# A minibinder for a Fusibacter hemerythrin-like protein

The target was a hemerythrin-like iron-binding protein from Fusibacter.

Target sequence: MIWDESLAVGNEIIDHQHQQLFSIATQLETLFEAYSETDDNYDEIIRILIKLHLYTMKHFEAEEKILEAVDFPGLAMHKKEHQRFILFLERIKVEAIETDRYQTLLDLLAYVVNWIMSHVKGTDSAYVPYLPCEVKL

Starting binder: RRSKEAEEAKNALIRLIKSRKLSGPGVRFVAKTIDFFFNDDDDDDDDDFTPEELVELIWRIAAR

A model of the two together, with the target as the first chain:
Amino acid sequence: MIWDESLAVGNEIIDHQHQQLFSIATQLETLFEAYSETDDNYDEIIRILIKLHLYTMKHFEAEEKILEAVDFPGLAMHKKEHQRFILFLERIKVEAIETDRYQTLLDLLAYVVNWIMSHVKGTDSAYVPYLPCEVKL
Amino acid sequence: RRSKEAEEAKNALIRLIKSRKLSGPGVRFVAKTIDFFFNDDDDDDDDDFTPEELVELIWRIAAR
Repeated sequence: MIWDESLAVGNEIIDHQHQQLFSIATQLETLFEAYSETDDNYDEIIRILIKLHLYTMKHFEAEEKILEAVDFPGLAMHKKEHQRFILFLERIKVEAIETDRYQTLLDLLAYVVNWIMSHVKGTDSAYVPYLPCEVKL
Repeated sequence: RRSKEAEEAKNALIRLIKSRKLSGPGVRFVAKTIDFFFNDDDDDDDDDFTPEELVELIWRIAAR
């Protein structure tokens, strides 16, 4: 999962945070591709889970504040989409990482990668026209 | 060497383990986070977050 400038919405804070989320998703993809039942990959899964919680918490808060400031009419629906992602992360139990690791990693990968692509490329595009345009000529 | 805030955060996580409020997997999770963020010299990953923010999150994840 590679960041591309065509995904930018034109806000430096949001675009930087989207790049951070893409980096975490790439770490998940790499971990899943290298997955082996004999490897001790617990540490890597835990690290990624903590990063997902931290980075999405900060990103969703920042993005929602920006959208509120520009009176984006879809803000309530946008917040619900953020909330669904947070609820998904909150359902990941540390116990499952020990007892059902492959399935937990697969669920995490499938949801996170699809959600980030759909949100950044699809859902976020709806608010681009409402953002102040910073033209650097 | 970590800051005074990081040492206090590490001690808070140790107290959580000793409190017996966590499951076995919860204890192992918290112990690993101590190693990742507070015992070893971690990478620049924690530049964006304070030790206090990390502790609060770790408690929420482990306590679920």

All structures here were predicted, and every binding outcome was inferred from them rather than measured.

## The binder's third and fourth helices

We began with Asp47 to Glu in helix 3, and the binder was predicted to underperform the starting design. Asp47 had no stable contact with the target, yet the variant could not be docked with confidence. The contacts offered no explanation.

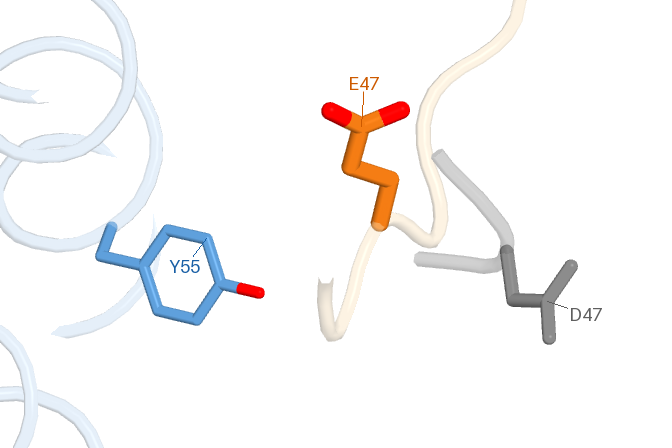
Asp47 to Glu on the earlier pose near target Tyr55, with the old side chain gray, the new one orange and target residues blue. Dashes in these pictures mark polar contacts in a single prediction; the discussion ignores those that don't recur across predictions.

When the binder took on Asp47 to Glu together with Ile61 to Leu in helix 4, its predicted engagement was enhanced. Glu47 made no lasting contact, and Leu61 lay against target His53, as isoleucine had. Elsewhere, binder Arg28 reached target Asp40 and Tyr42 and neared the like-charged Arg101, while binder Pro25 left target Val94. Since Glu47 alone had hurt, leucine probably made the difference, perhaps through its different branching. This design became the current lead.

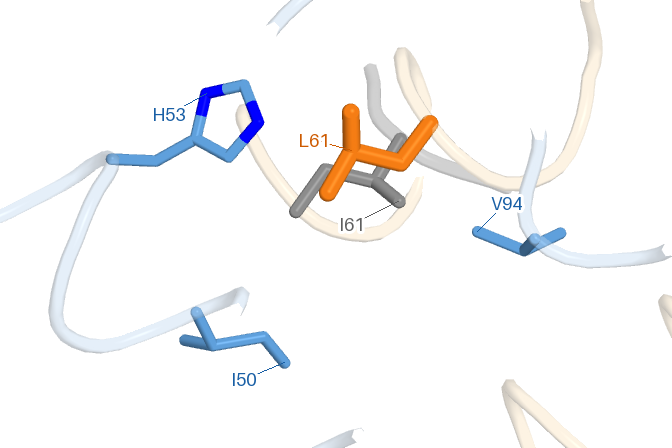
Ile61 to Leu beside target Ile50, His53 and Val94.

Arg60 to Lys, also in helix 4, left a much weaker predicted binder. Arg60 had formed a salt bridge with target Glu90, and with lysine no reliable pose emerged. The charge was unchanged, so arginine's reach or its broad hydrogen-bonding tip may have mattered. We kept arginine.

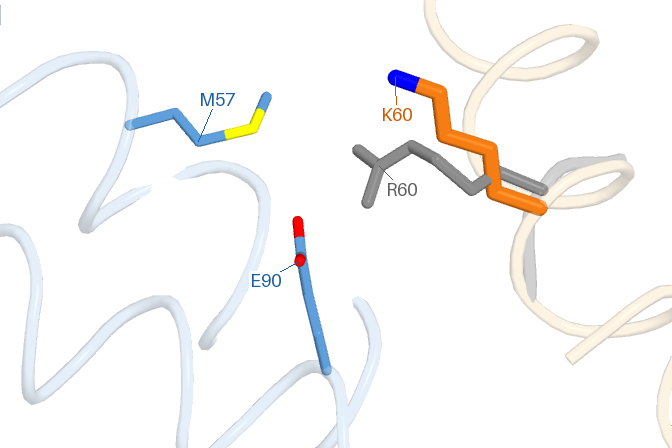
Arg60 to Lys on the earlier pose, with target Met57 and Glu90.

## Helix 2 and the loop before it

For Ser23 to Ala in the loop, the predicted outcome was a large loss of affinity. Serine had hydrogen-bonded to target Glu95. Alanine lacks the hydroxyl for that bond, which plausibly explained why the pose became uncertain. Serine stayed.

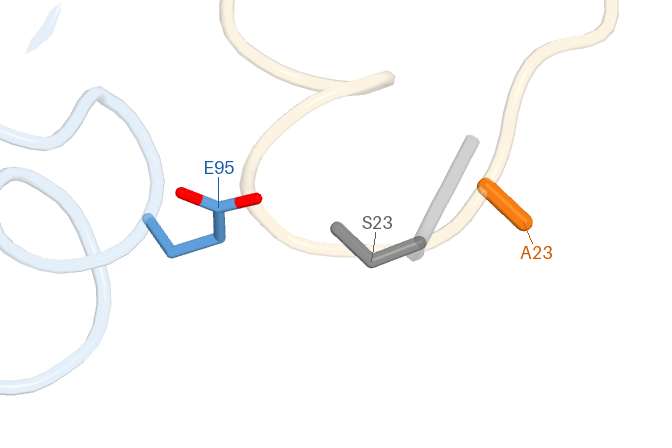
Ser23 to Ala on the earlier pose, with target Glu95.

Phe36 to Leu in helix 2 was expected to strengthen the complex. Both side chains rested on target Asp43, Ile46 and Arg47. Binder Phe37 now also touched target Arg47, though binder Asp48 lost a salt bridge to target Lys58. The smaller, more flexible leucine may have fitted this patch more comfortably, and we carried it forward.

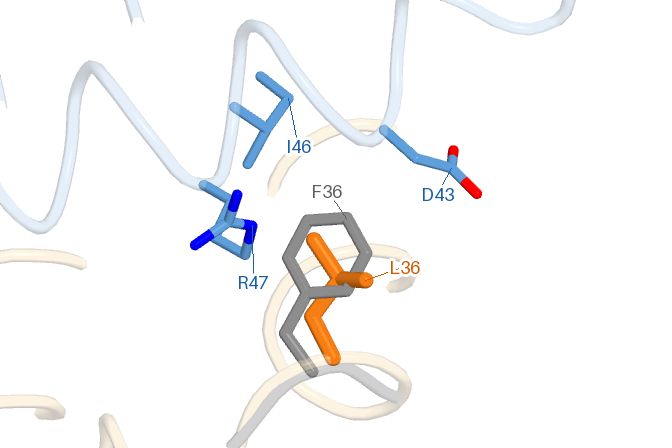
Phe36 to Leu against target Asp43, Ile46 and Arg47.

## The C-terminal region and helix 2

We assessed Glu53 to Leu in helix 4 with Arg64 to Gln at the tail, and the modelled binder performed like the current lead. Position 53 traded a salt bridge with target Lys58 for nonpolar contact with target Leu54 and Met57. Gln64 kept arginine's hydrogen bond to the backbone of target Glu90, without placing a positive charge near target Lys93. Gains and losses may have cancelled, and neither mutation was adopted.

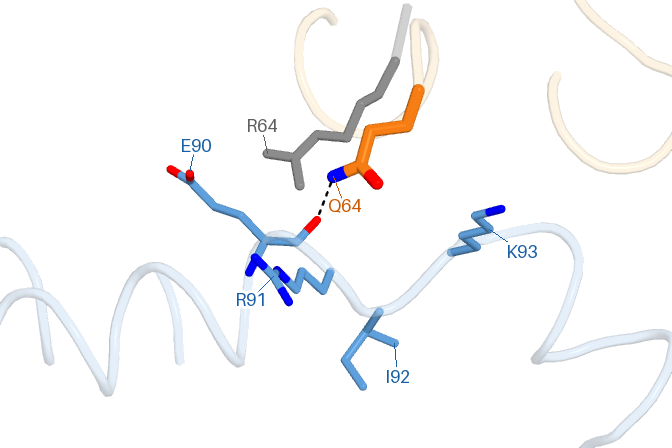
Arg64 to Gln beside target Glu90, Arg91, Ile92 and Lys93.

With Arg28 to Met and Leu36 to Tyr in helix 2, predicted engagement was severely impaired. No dependable pose remained. Methionine could not replace arginine's salt bridge to target Glu98, and tyrosine put a bulky, polar ring where leucine had met target Asp43, Ile46 and Arg47. Either could have been responsible, and both were dropped.

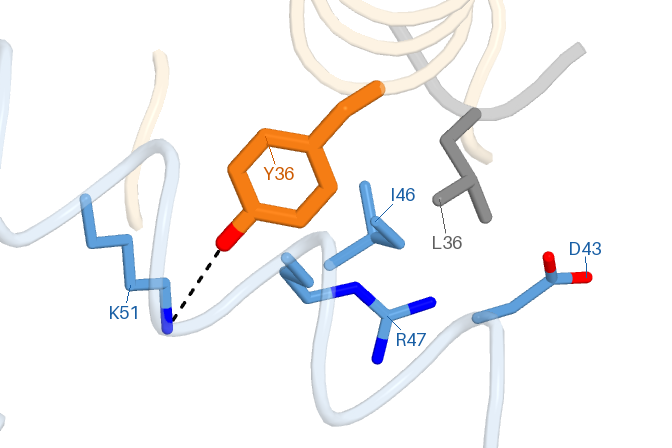
Leu36 to Tyr with target Asp43, Ile46, Arg47 and Lys51.

Arg60 to Gln with Arg64 to Tyr made the binder far weaker in the prediction. These arginines had held target Glu90 by its side chain and its backbone, respectively. The neutral replacements could not form a salt bridge, and the binder found no convincing placement. The current lead stood.

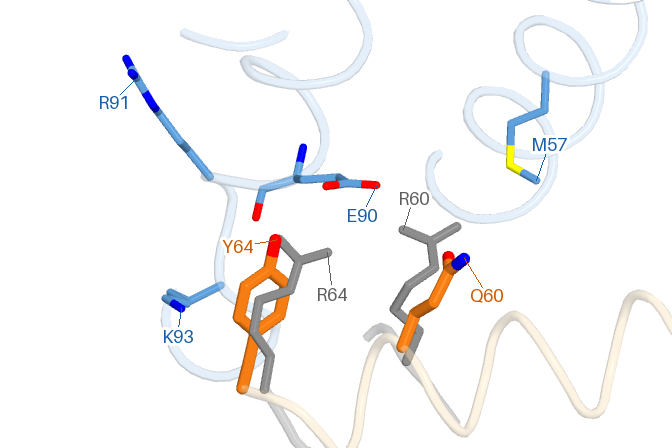
Arg60 to Gln and Arg64 to Tyr on the earlier pose, near target Met57, Glu90, Arg91 and Lys93.

For Arg60 to Ser with Arg64 to His, the calculation gave a steep loss of affinity. Again the pose was unresolved, and again we kept the arginines. Short, uncharged serine could not reproduce the bridge to target Glu90, although histidine's share of the damage was unknown.

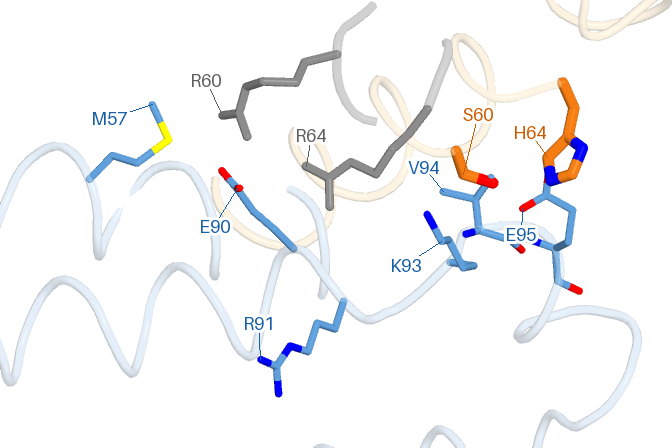
Arg60 to Ser and Arg64 to His on the earlier pose, near target Glu90, Arg91 and Lys93.

## Helix 2 and its neighbors across the interface

Lys32 to Arg with Phe37 to Tyr, both in helix 2, was expected to tighten the complex. Arg32 retained lysine's salt bridge to target Asp43 and its contact with Tyr42, and added Ile46. Tyr37 stayed on target Ile50 but left Arg47. Binder Pro25 and Leu61 picked up target Thr99 and Val94, respectively, while binder Phe29 let go of target Ile50. Arginine's broader end may have covered the surface better, but neither mutation was tested alone. Together they became the current lead.

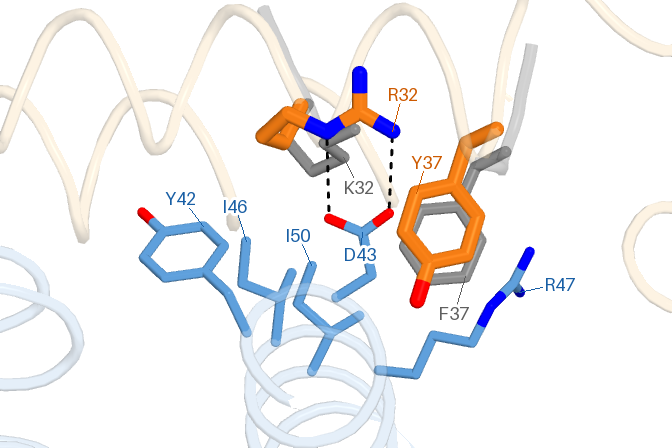
Lys32 to Arg and Phe37 to Tyr against target Tyr42, Asp43, Ile46, Arg47 and Ile50.

We next assessed Arg32 to Leu with Phe49 to Pro, in the loop before helix 4, and the computed binder fell far short of the current lead. It had no trustworthy pose. Leucine could not pair with target Asp43, while proline restricted the backbone and removed the ring that had covered target Leu54, Tyr55 and Lys58. Neither was kept.

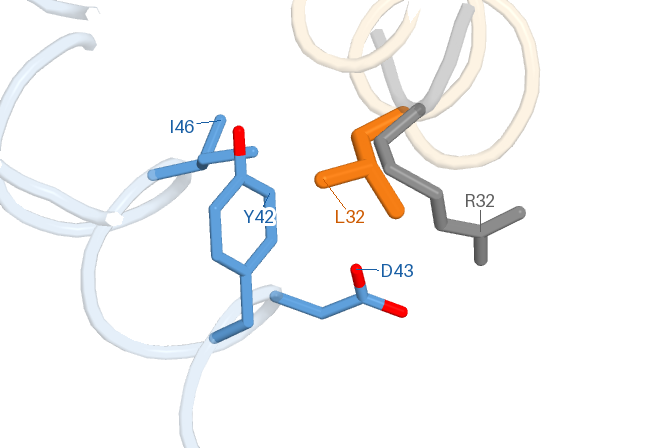
Arg32 to Leu on the earlier pose, with target Tyr42, Asp43 and Ile46.

When the binder took on Pro25 to Ala in helix 2 and Arg64 to Gln, predicted engagement was roughly preserved. Proline had touched target Glu95, Glu98 and Thr99, whereas alanine reached only Glu95. Position 64 switched its hydrogen bonding from the backbone of target Glu90 and Ile92 to Lys93. Binder Arg28 and Phe29 lost their contacts with target Tyr42, though Phe29 regained Ile50. These edge positions seemed tolerant, but the current lead was unchanged.

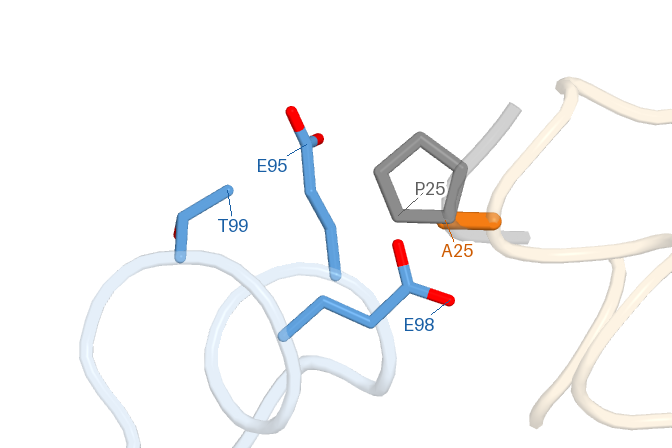
Pro25 to Ala beside target Glu95, Glu98 and Thr99.

Phe29 to Val with Arg32 to His, in helix 2, left a far poorer predicted binder. Phe29 had spanned target Ile46 and Val94, with a backbone hydrogen bond to Tyr42. Valine was probably too small for that span, and mostly neutral histidine a poor partner for target Asp43. The docking became unreliable, and we set both aside.

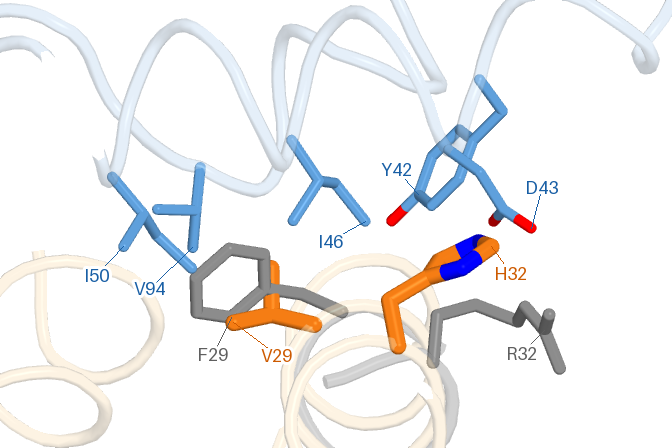
Phe29 to Val and Arg32 to His on the earlier pose, with target Tyr42, Asp43, Ile46, Ile50 and Val94.

For Pro25 to Ala with Ala31 to Arg, also in helix 2, the prediction was essentially no change in affinity. Ala25 again kept only target Glu95, and position 31 engaged nothing steadily with either side chain. Binder Arg28 and Phe29 again slipped from target Tyr42, while binder Asp48 gained a hydrogen bond to target Gln20. The added charge apparently found no partner, and the pair was not retained.

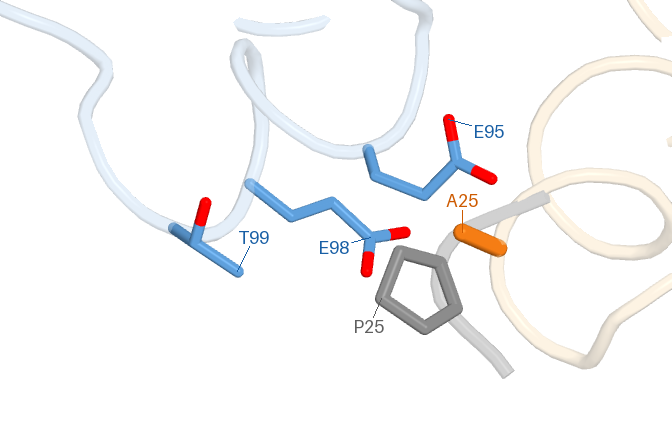
Pro25 to Ala near target Glu95, Glu98 and Thr99.

Arg28 to Gln with Phe49 to Leu was expected to weaken the complex greatly. Glutamine lacked the charge that had paired with target Glu98, and leucine offered less surface to target Leu54, Tyr55 and Lys58. With no credible pose, we could not separate the two effects, and kept neither mutation.

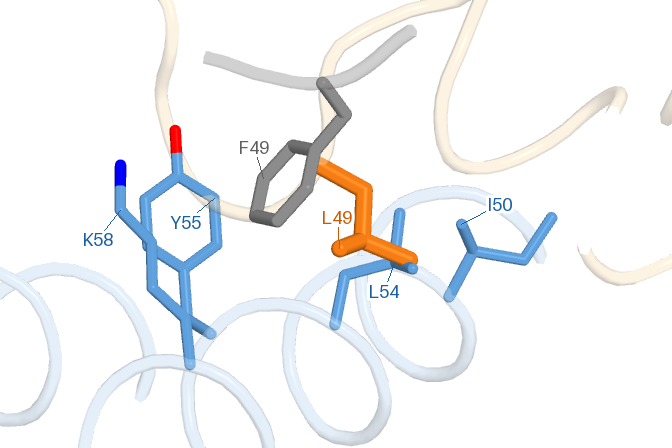
Phe49 to Leu on the earlier pose, with target Ile50, Leu54, Tyr55 and Lys58.

We assessed Arg28 to Asp with Arg32 to Lys, and the binder was predicted to do far worse than the current lead. Its placement was uncertain. Lys32 had bridged to target Asp43 in earlier leads, so suspicion fell mainly on Asp28, whose negative charge would likely repel target Glu98. Both arginines stayed.

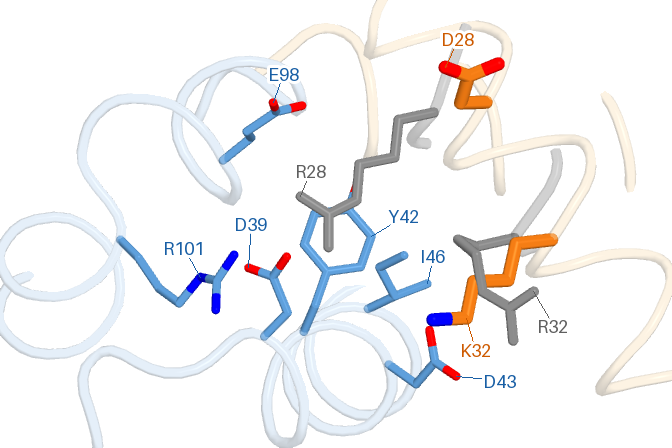
Arg28 to Asp and Arg32 to Lys on the earlier pose, with target Tyr42, Asp43, Glu98 and Arg101.

With Leu36 to Phe and Arg60 to Val, predicted engagement was impaired. Phe36 touched target Asp43 and Arg47 but missed Ile46, and Val60 gave up the bridge to target Glu90 without a replacement. Both changes echoed earlier preferences, although this time a pose survived without Arg60. The current lead remained in place.

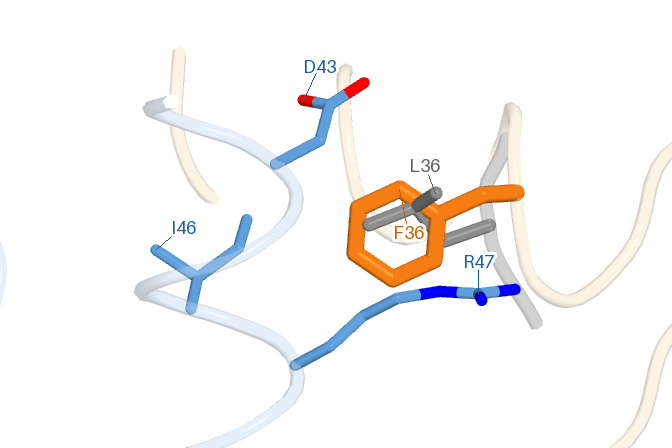
Leu36 to Phe against target Asp43, Ile46 and Arg47.

## The whole interface

The best design was the tenth, carrying Lys32 to Arg, Phe36 to Leu, Phe37 to Tyr, Asp47 to Glu and Ile61 to Leu. It was predicted to bind far better than the start, with a confidently modelled interface.

Final binder: RRSKEAEEAKNALIRLIKSRKLSGPGVRFVARTIDLYFNDDDDDDDEDFTPEELVELIWRLAAR

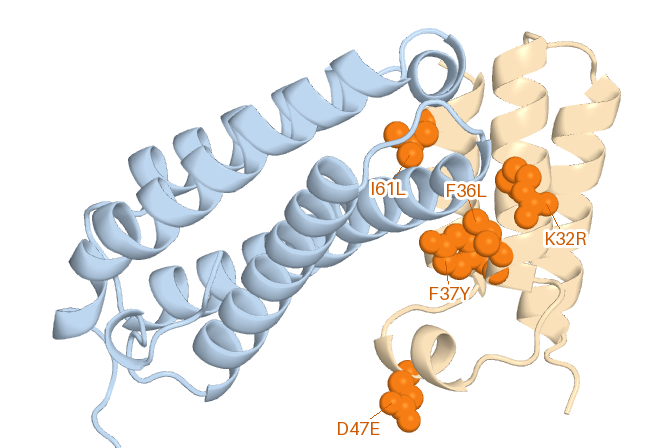
The final complex, with the target pale blue, the binder pale orange and side chains that differ from the start as orange spheres.

The predictions favored a nonpolar center flanked by arginines. On the binder, that meant Phe29 over target Ile46 and Val94, leucine rather than a ring at 36, an aromatic at 37 on target Ile50, and Phe49 over target Leu54, Tyr55 and Lys58. Binder Leu54, Leu57, Ile58 and Leu61 completed the cover of target Ile50, His53, Leu54 and Val94.

Around that center, the predictions favored binder arginines at 28, 32 and 60, facing target Glu98, Asp43 and Glu90, respectively, and serine's hydroxyl at 23. Binder positions 25, 31, 53 and 64 tolerated some substitutions. The changes to avoid were losing Ser23 or replacing Arg60, even with lysine. Removing the positive charge at 28 or 32 and shrinking Phe29 or Phe49 also looked unfavorable, though that evidence came only from paired mutations.